Notes on a minibinder for a thioredoxin-domain protein

The chemical problem here is a mostly greasy patch with a few polar and charged groups set in it. The target is a thioredoxin domain-containing protein from Candidatus Methanosuratincola, and the site is made of helices and the loops beside them. A binder has to cover the exposed methionine, leucine, isoleucine, valine and proline side chains, and still find a polar partner where a glutamate interrupts them. All structures and all binding outcomes below are computed, not measured. Whether any of these designs binds in reality is unknown.

Target sequence: MGIGSGSAPKDLDDHSFEGFIKGARYAAVLFWSGSCMPCRMVSLIFNELQSLRPGISFGKVNVGASGVGARLGVMSVPTILLFRDGRRVARVVGVKPIQVLLEIFDNYFSASPKEDIYADSGQSDLM

Starting binder: RLPLRYSKRFIRDMAEFLYENFKRMPRSERRRAMRAFLRSVGFDEPEFIEAQERAFREVEREFD

Predicted structure:
């Protein structure tokens, strides 16, 4: 059994999405589809990230079964949206290595107040 | 030395995923294809790739 339950991030749908992001100070949501090989890879990465950052709530949305992604402007999968106190603060398109994701998470979810902080660590931020 | 930022479960789960995706090609070609794939999606750290290759061989021994 893996640390962080190993059962993966919470599956979200049209009914549970808003409550999920508003009920968590830090949330990361993966948008995925069933025929997307890179998406399955990111899902495995999310399991690992849960154990490395237990203070972040991890969820996932199947874009084939939910309109949430379209409403939020998600144009491709995999895409990760980051939410702080219910507000979107970042978008990560495509597969990224765990170390890159940790740096992104640490930047946008810093325990220090960084509301006026530089928007990304790599300057290819699409938010 | 084992990359400390990756759990053994993650390394193994990824290896099983990769095996399911590469098992239909000849065994002699799988590792090169896996390395190329990992690099193409941004997983190009040498220590990670070496750990993945070891885990991939373990999966092959069990399921091939």
């Amino acid at each position: 059994m893996g640390i962080g339950s190993g059962s993966a991030p919470k599956d979200l749908d049209d009914h549970s999405f808003e409550g999920f992001i508003k009920g968590a100070r830090y949330a990361a949501v993966l948008f995925w589809s069933g025929s997307c090989m890179p998406c399955r890879m990111v899902s495995l990465i999310f399991n690992e990230l849960q154990s490395l950052r237990p203070g972040i709530s991890f969820g996932k949305v199947n874009v084939g079964a939910s309109g949430v992604g379209a409403r939020l402007g998600v144009m491709s999968v995999p895409t990760i949206l980051l939410f702080r106190d219910g507000r979107r603060v970042a978008r990560v398109v495509g597969v990224k290595p765990i170390q890159v994701l940790l740096e992104i998470f640490d930047n946008y979810f810093s325990a220090s107040p960084k509301e006026d902080i530089y928007a990304d660590s790599g300057q290819s931020d699409l938010m | 030395r084992l990359p400390l930022r990756y759990s053994k479960r993650f390394i193994r789960d990824m290896a099983e995923f990769l095996y399911e995706n590469f098992k239909r090609m000849p065994r002699s070609e799988r590792r090169r294809a896996m390395r190329a794939f990992l690099r193409s999606v941004g997983f190009d750290e040498p220590e990670f790739i070496e750990a993945q290759e070891r885990a991939f061989r373990e999966v092959e021994r069990e399921f091939d």

In the starting model, the binder's first helix lays Phe10, Met14, Phe17 and Asn21 along the target's Met37, Arg40, Met41, Leu44, Ile45 and Glu48. Just before that helix, Tyr6 lies against the target's Ile98, and Ser7 hydrogen-bonds to the target's Glu48, in part through its backbone. From the second helix and the loop after it, Phe37, Val41 and Phe43 reach the target's Met41, Ile45, Val95 and Pro97. Every edit below is made in the binder.

The first mutant carries V41I and F43M. Val41 touches the target's Met41 and Val95; Phe43 touches Met41, Ile45 and Pro97. Due to V41I with F43M, the interaction is predicted to be essentially undisturbed, and the starting design stays the best. Ile41 keeps both of its neighbors, while Met43 gives up Met41 and gains Ile98. Both edits swap one greasy side chain for another, which probably explains the small effect.

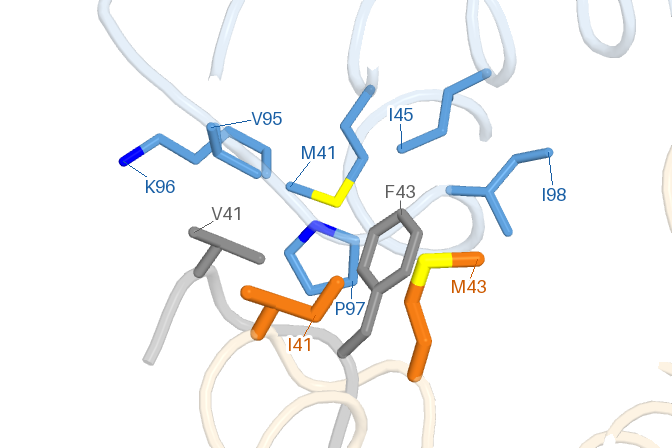
Close-up of V41I and F43M near the target's Met41, Ile45, Val95, Lys96, Pro97 and Ile98, with the old side chains gray, the new ones orange and the target's residues blue. These views use one predicted model apiece and draw its polar contacts as dashes; only those that persist from model to model count as bonds in the text.

The next mutant carries L4I, in the loop before the first helix, and R9Q, early in that helix. Neither Leu4 nor Arg9 holds a steady contact with the target. Once the L4I and R9Q variant is considered, binding is expected to increase greatly relative to the running best, and both edits are carried forward. Ile4 now rests on the target's Ile98, Gln99 and Leu102, while Gln9 still touches nothing. The new greasy contact at position 4 is the likelier source of the gain, though the two edits are not separated.

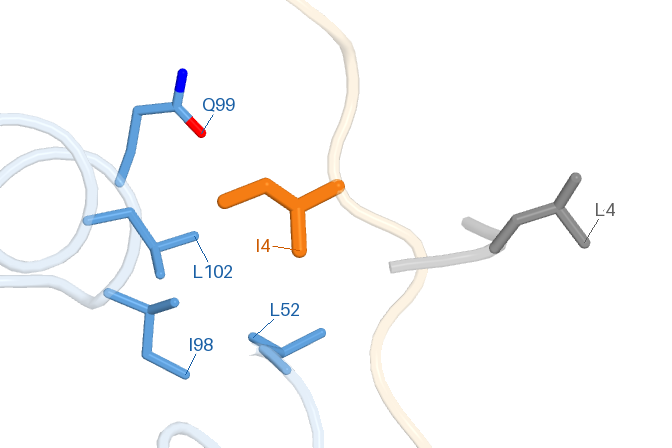
Close-up of L4I near the target's Leu52, Ile98, Gln99 and Leu102, with the old binder laid onto the new pose.

On this design comes K8D with F43M. Lys8 has no steady contact; Phe43 now touches the target's Met41, Ile45, Pro97 and Ile98. Outcome of K8D with F43M: the complex is predicted to be strongly destabilized, and the best design so far stands. Met43 keeps only Ile45 and Pro97, and Ile4 loses its hold on Ile98. Losing the broad aromatic ring may cost contact here, but K8D also reverses a charge, so the blame is shared.

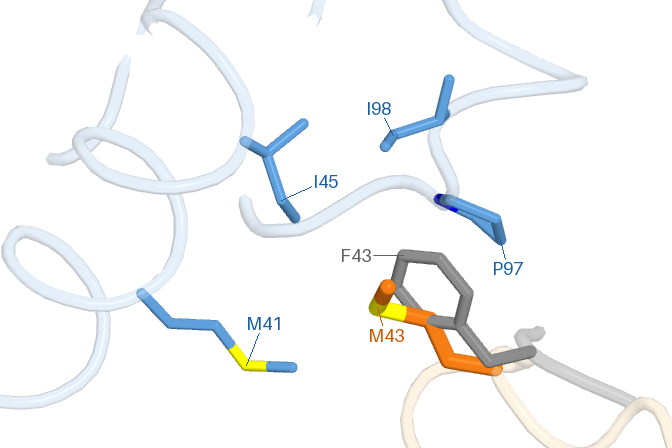
Close-up of F43M near the target's Met41, Ile45, Pro97 and Ile98.

The following mutant pairs S7Y with M14L. Ser7 hydrogen-bonds to the target's Glu48, and Met14 lies on Met41. S7Y with M14L is, by prediction, a heavy loss for binding, and neither edit is kept. The model no longer settles on a reliable placement, so no new contacts can be read. Tyrosine is far bulkier than serine and may not fit so close to Glu48; M14L is a milder change, but it is not cleared.

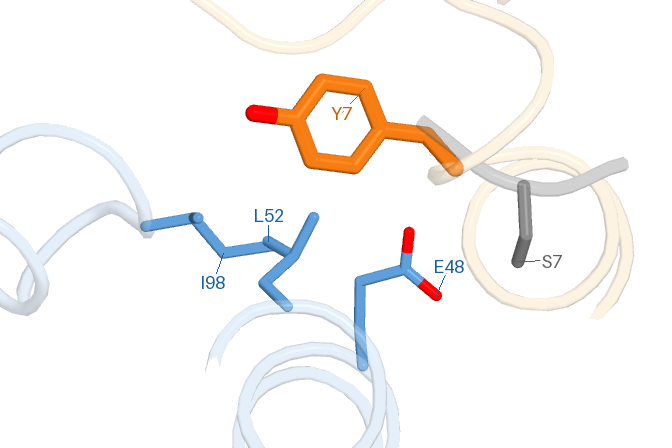
Close-up of S7Y near the target's Glu48, Leu52 and Ile98, with the variant laid onto the earlier design's pose.

Next come Y6E and F10I. Tyr6 touches the target's Ile98; Phe10 spans Leu44, Ile45, Glu48 and Ile98. With Y6E and F10I, the predicted affinity of the binder for the target falls sharply, and the best design so far is unchanged. Again the binder has no dependable position in the model. One edit puts a negative charge where an aromatic ring met a greasy residue, and the other removes a second ring, so either could contribute.

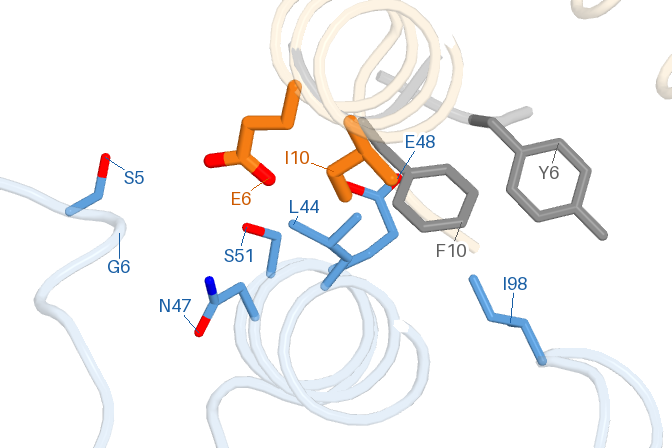
Close-up of Y6E and F10I near the target's Ser5, Gly6, Leu44, Asn47, Glu48, Ser51 and Ile98, with the variant laid onto the earlier design's pose.

A triple mutant follows: N21V, F37V and V41I. Asn21 touches the target's Met37, Phe37 touches Met41, and Val41 touches Met41 and Val95. Due to these three edits, the interaction is predicted to be badly undermined, and none is kept. Val21 and Val37 only graze their old partners, Ile41 keeps both of its own, and Phe43 loses Met41. The small Val37 probably leaves Met41 poorly covered, but this mutant alone cannot prove it.

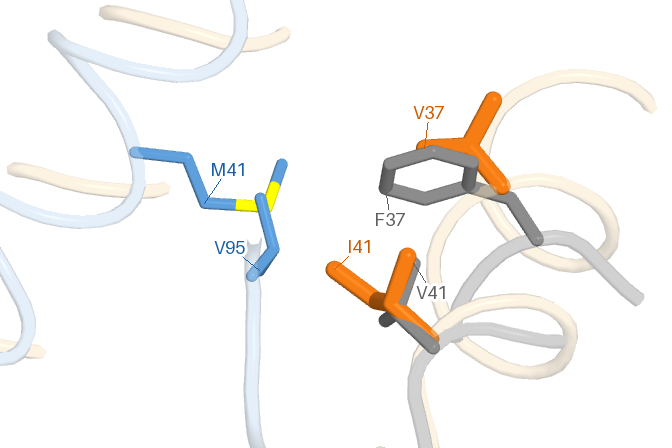
Close-up of F37V and V41I near the target's Met41 and Val95.

Another triple mutant combines S7T, F17Y and N21S. Ser7 bonds to the target's Glu48, Phe17 lies across Met37, Arg40, Met41 and Leu44, and Asn21 touches Met37. Once this variant is considered, binding is expected to decrease greatly relative to the running best, which stays in place. The model gives no trustworthy arrangement. F17Y adds a polar hydroxyl to a ring in largely greasy surroundings, a plausible cost, but the three edits cannot be told apart.

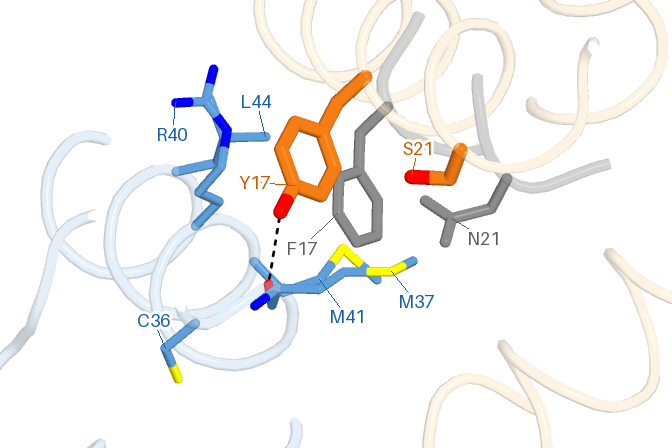
Close-up of F17Y and N21S near the target's Cys36, Met37, Arg40, Met41 and Leu44.

F43M returns, now with R1N. Arg1 has no steady contact; Phe43 touches the target's Met41, Ile45, Pro97 and Ile98. Outcome of R1N with F43M: the complex is predicted to be destabilized, plainly though not drastically, and Phe43 stays. Met43 holds only Pro97, and Ile4 again lets go of Ile98. The thinner side chain seems to cover this patch less well, although R1N also removes a positive charge.

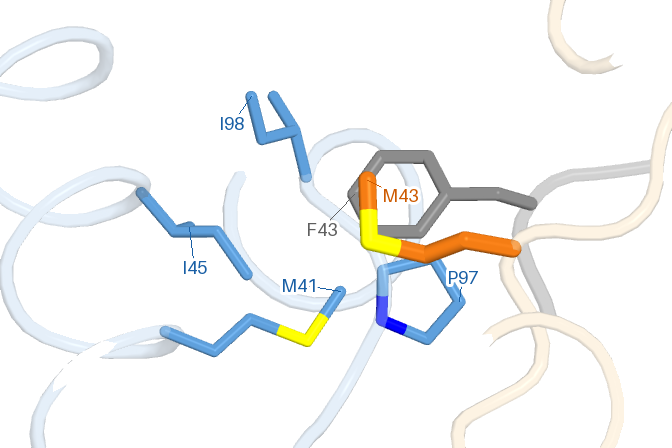
Close-up of F43M near the target's Met41, Ile45, Pro97 and Ile98.

The next mutant carries S7H, F37W and V41T. Ser7 bonds to the target's Glu48, Phe37 touches Met41, and Val41 touches Met41 and Val95. This trio is predicted to be a large loss for binding, and the best design so far holds. No binding arrangement can be relied on. Histidine and tryptophan are larger than what they replace, and threonine brings a polar group to a greasy contact; any of these may matter.

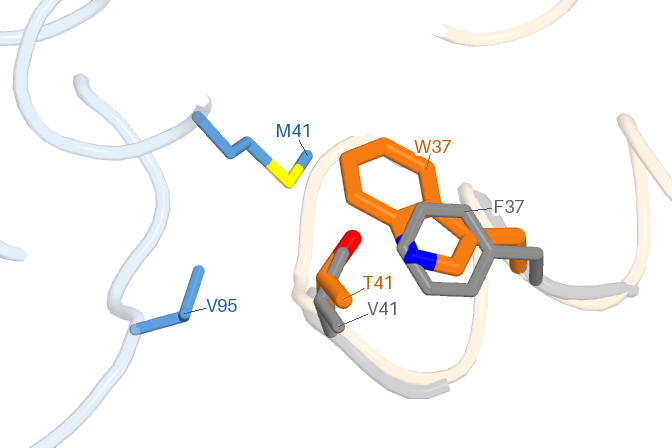
Close-up of F37W and V41T near the target's Met41 and Val95, with the variant laid onto the earlier design's pose.

F10S comes with E45S. Phe10 lies on the target's Leu44, Ile45, Glu48 and Ile98, while Glu45 only brushes Gln99. With F10S and E45S, the computed affinity falls far below that of the running best, and neither edit is adopted. The pose is too uncertain to yield contacts. Serine is small and polar and cannot fill the space of a phenyl ring, so F10S is the likelier cause.

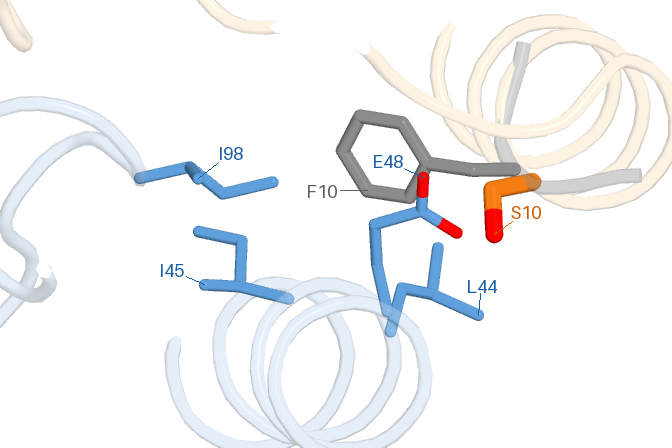
Close-up of F10S near the target's Leu44, Ile45, Glu48 and Ile98, with the variant laid onto the earlier design's pose.

Next is R1D with M14S and F37V. Arg1 has no steady contact, and Met14 and Phe37 both touch the target's Met41. Due to these edits, the interaction is expected to be severely undermined, and the best design so far remains. The model finds no convincing placement. Two greasy side chains over Met41 shrink at once, which probably hurts, with R1D as a further unknown.

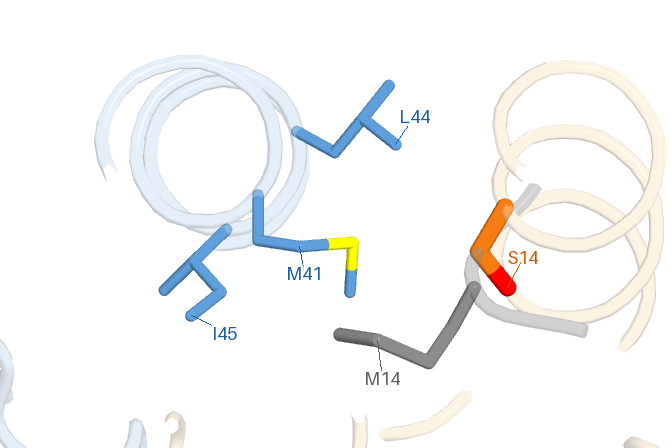
Close-up of M14S near the target's Met41, Leu44 and Ile45.

M14E and V41S are tried together. Met14 touches the target's Met41; Val41 touches Met41 and Val95. Once the M14E and V41S variant is considered, binding is expected to drop greatly relative to the running best, so both old residues stay. No reliable contacts emerge. A charge and a hydroxyl replace greasy groups beside Met41, a poor match in polarity.

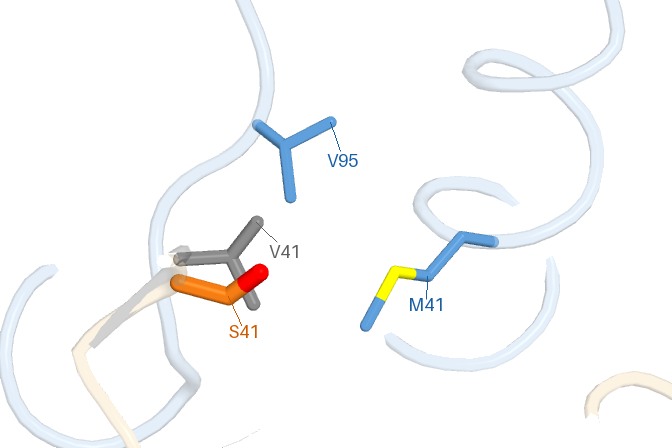
Close-up of V41S near the target's Met41 and Val95, with the variant laid onto the earlier design's pose.

I4A is paired with F10Y. Ile4 touches the target's Ile98, Gln99 and Leu102; Phe10 touches Leu44, Ile45, Glu48 and Ile98. Outcome of I4A with F10Y: a strongly destabilized complex, by prediction, and the best design so far is kept. The model cannot place the binder with any certainty. Alanine gives up most of the greasy bulk of Ile4, and tyrosine adds a hydroxyl to the Phe10 ring; the two effects are not separated.

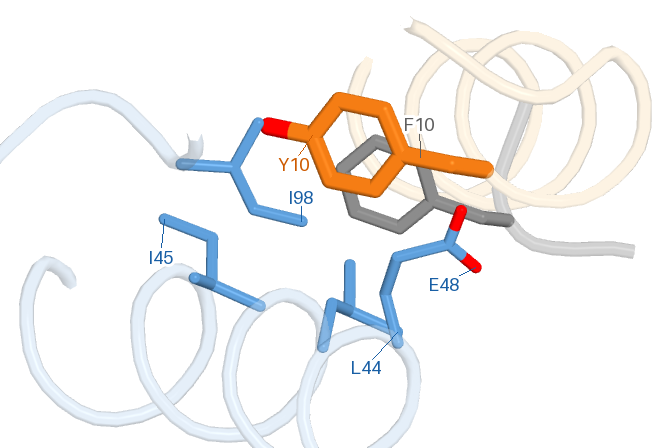
Close-up of F10Y near the target's Leu44, Ile45, Glu48 and Ile98.

N21V and V41I come back, this time with R5K. Arg5 only grazes the target's Glu48 and Leu52, Asn21 touches Met37, and Val41 touches Met41 and Val95. The set R5K, N21V and V41I is a gain for predicted binding, and all three edits are carried forward. Lys5 keeps the positive charge and the same light touch, Ile41 keeps its partners, and Val21 touches Met37 more weakly than Asn21 did, so the contacts don't explain the gain. The earlier failure of N21V and V41I alongside F37V now points to F37V as the likely culprit, unless R5K compensates.

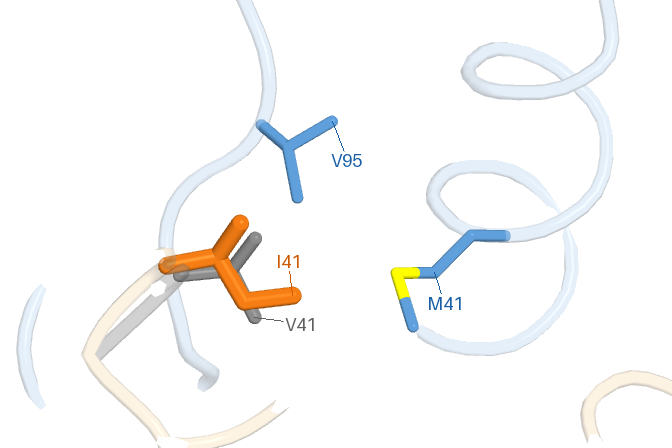
Close-up of V41I near the target's Met41 and Val95.

On this design comes Y6K with I41M and G42W. Tyr6 touches the target's Ile98, Ile41 touches Met41 and Val95, and Gly42 only skims Pro97. With these three edits, the affinity is predicted to fall steeply, and the best design so far stands. The binder's new Met41 keeps both partners and Trp42 gains Pro97, but Lys6 merely grazes Glu48. Phe10 loses Ile98, Phe43 loses Pro97, and a salt bridge from Arg1 to the target's Glu103 disappears. The bulky Trp42 may displace its neighbors, and its one new contact does not make up for those lost.

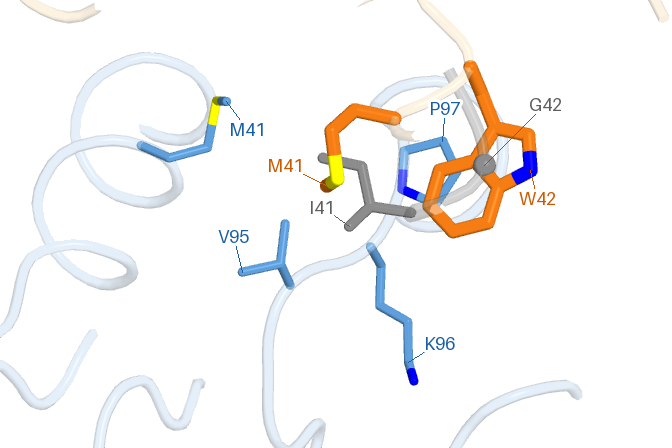
Close-up of I41M and G42W near the target's Met41, Val95, Lys96 and Pro97.

F10L is combined with F17N. Phe10 touches the target's Leu44, Ile45, Glu48 and Ile98; Phe17 touches Met37, Arg40, Met41 and Leu44. Due to F10L with F17N, the interaction is predicted to be profoundly undermined, and both phenylalanines stay. No pose can be trusted. Two aromatic rings leave the first helix together, and polar Asn17 seems especially unsuited to the methionines around it.

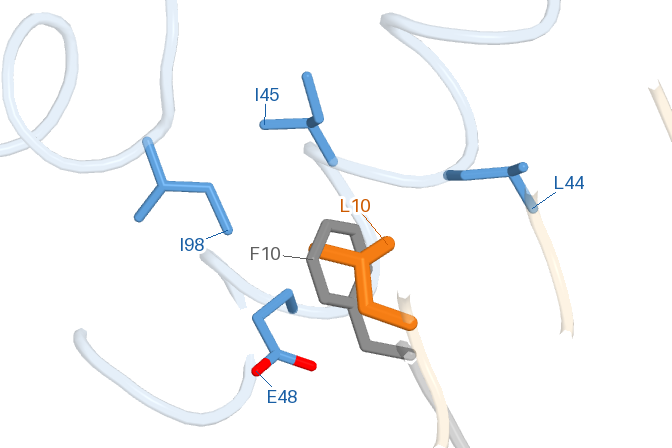
Close-up of F10L near the target's Leu44, Ile45, Glu48 and Ile98.

Q9R, which restores the starting residue at position 9, is joined by I49M in the third helix. Neither Gln9 nor Ile49 has a steady contact with the target. Once the Q9R and I49M variant is considered, binding is expected to increase relative to the running best, and both edits are kept. Arg9 and Met49 still touch nothing steadily, so the contacts leave this gain unexplained.

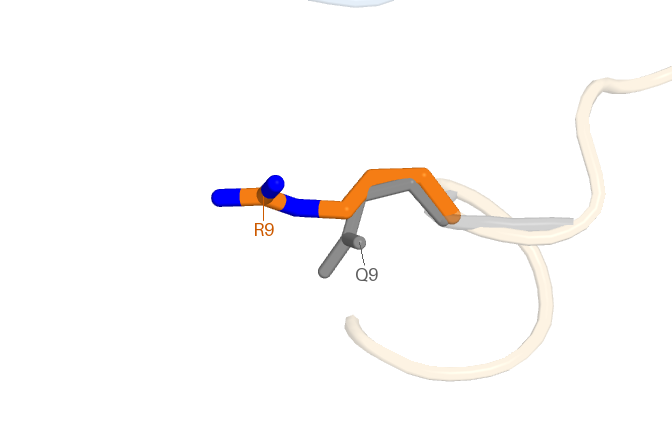
Close-up of Q9R, with no target residue close enough to be drawn.

This last mutant is the best design overall, predicted to bind far better than the start. It differs from it by L4I, R5K, N21V, V41I and I49M.

Final binder: RLPIKYSKRFIRDMAEFLYEVFKRMPRSERRRAMRAFLRSIGFDEPEFMEAQERAFREVEREFD

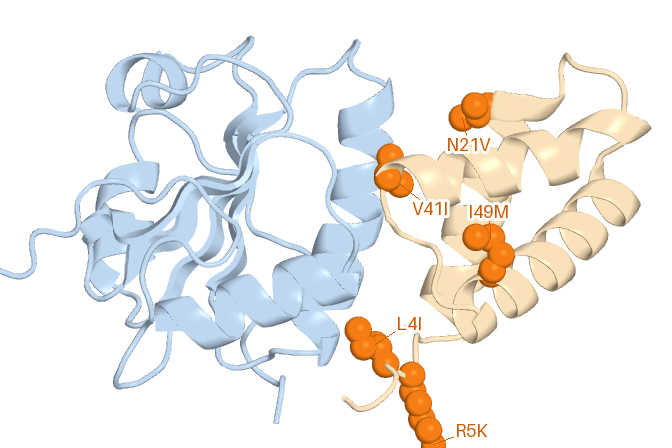
The whole final complex, with the target pale blue, the binder pale orange and the side chains that differ from the start shown as orange spheres.

The predictions favor a binder that covers this target with greasy side chains and keeps one polar anchor. Phe10 and Phe17 carry the first helix: isoleucine, leucine, serine and tyrosine at 10, and tyrosine and asparagine at 17, all sit in mutants that fail badly, though always with other edits. Met14 belongs to the same greasy strip over the target's Met41 and Leu44; serine and glutamate suit it poorly on polarity, while the case against leucine is less certain. Phe37 is best left as an aromatic of its own size, with valine the better-supported warning and tryptophan an open question. Position 41 accepts valine or isoleucine, and the polar threonine and serine look unwise. Phe43 is safer than methionine in the improved design, though the swap made little difference at the start.

Before the first helix, isoleucine at 4 is favored for reaching the target's Ile98, Gln99 and Leu102. Tyr6 should stay aromatic rather than charged, and Ser7 should stay small to keep its hydrogen bonds to Glu48; tyrosine, threonine and histidine there all appear in failed mutants, never alone. The main things to avoid are charge or added polarity against the methionine, leucine and isoleucine surface, lost bulk over Met41, and a large side chain at 42. The gains that came with edits at 5, 9, 21 and 49 are worth keeping, but the contacts don't show why they help.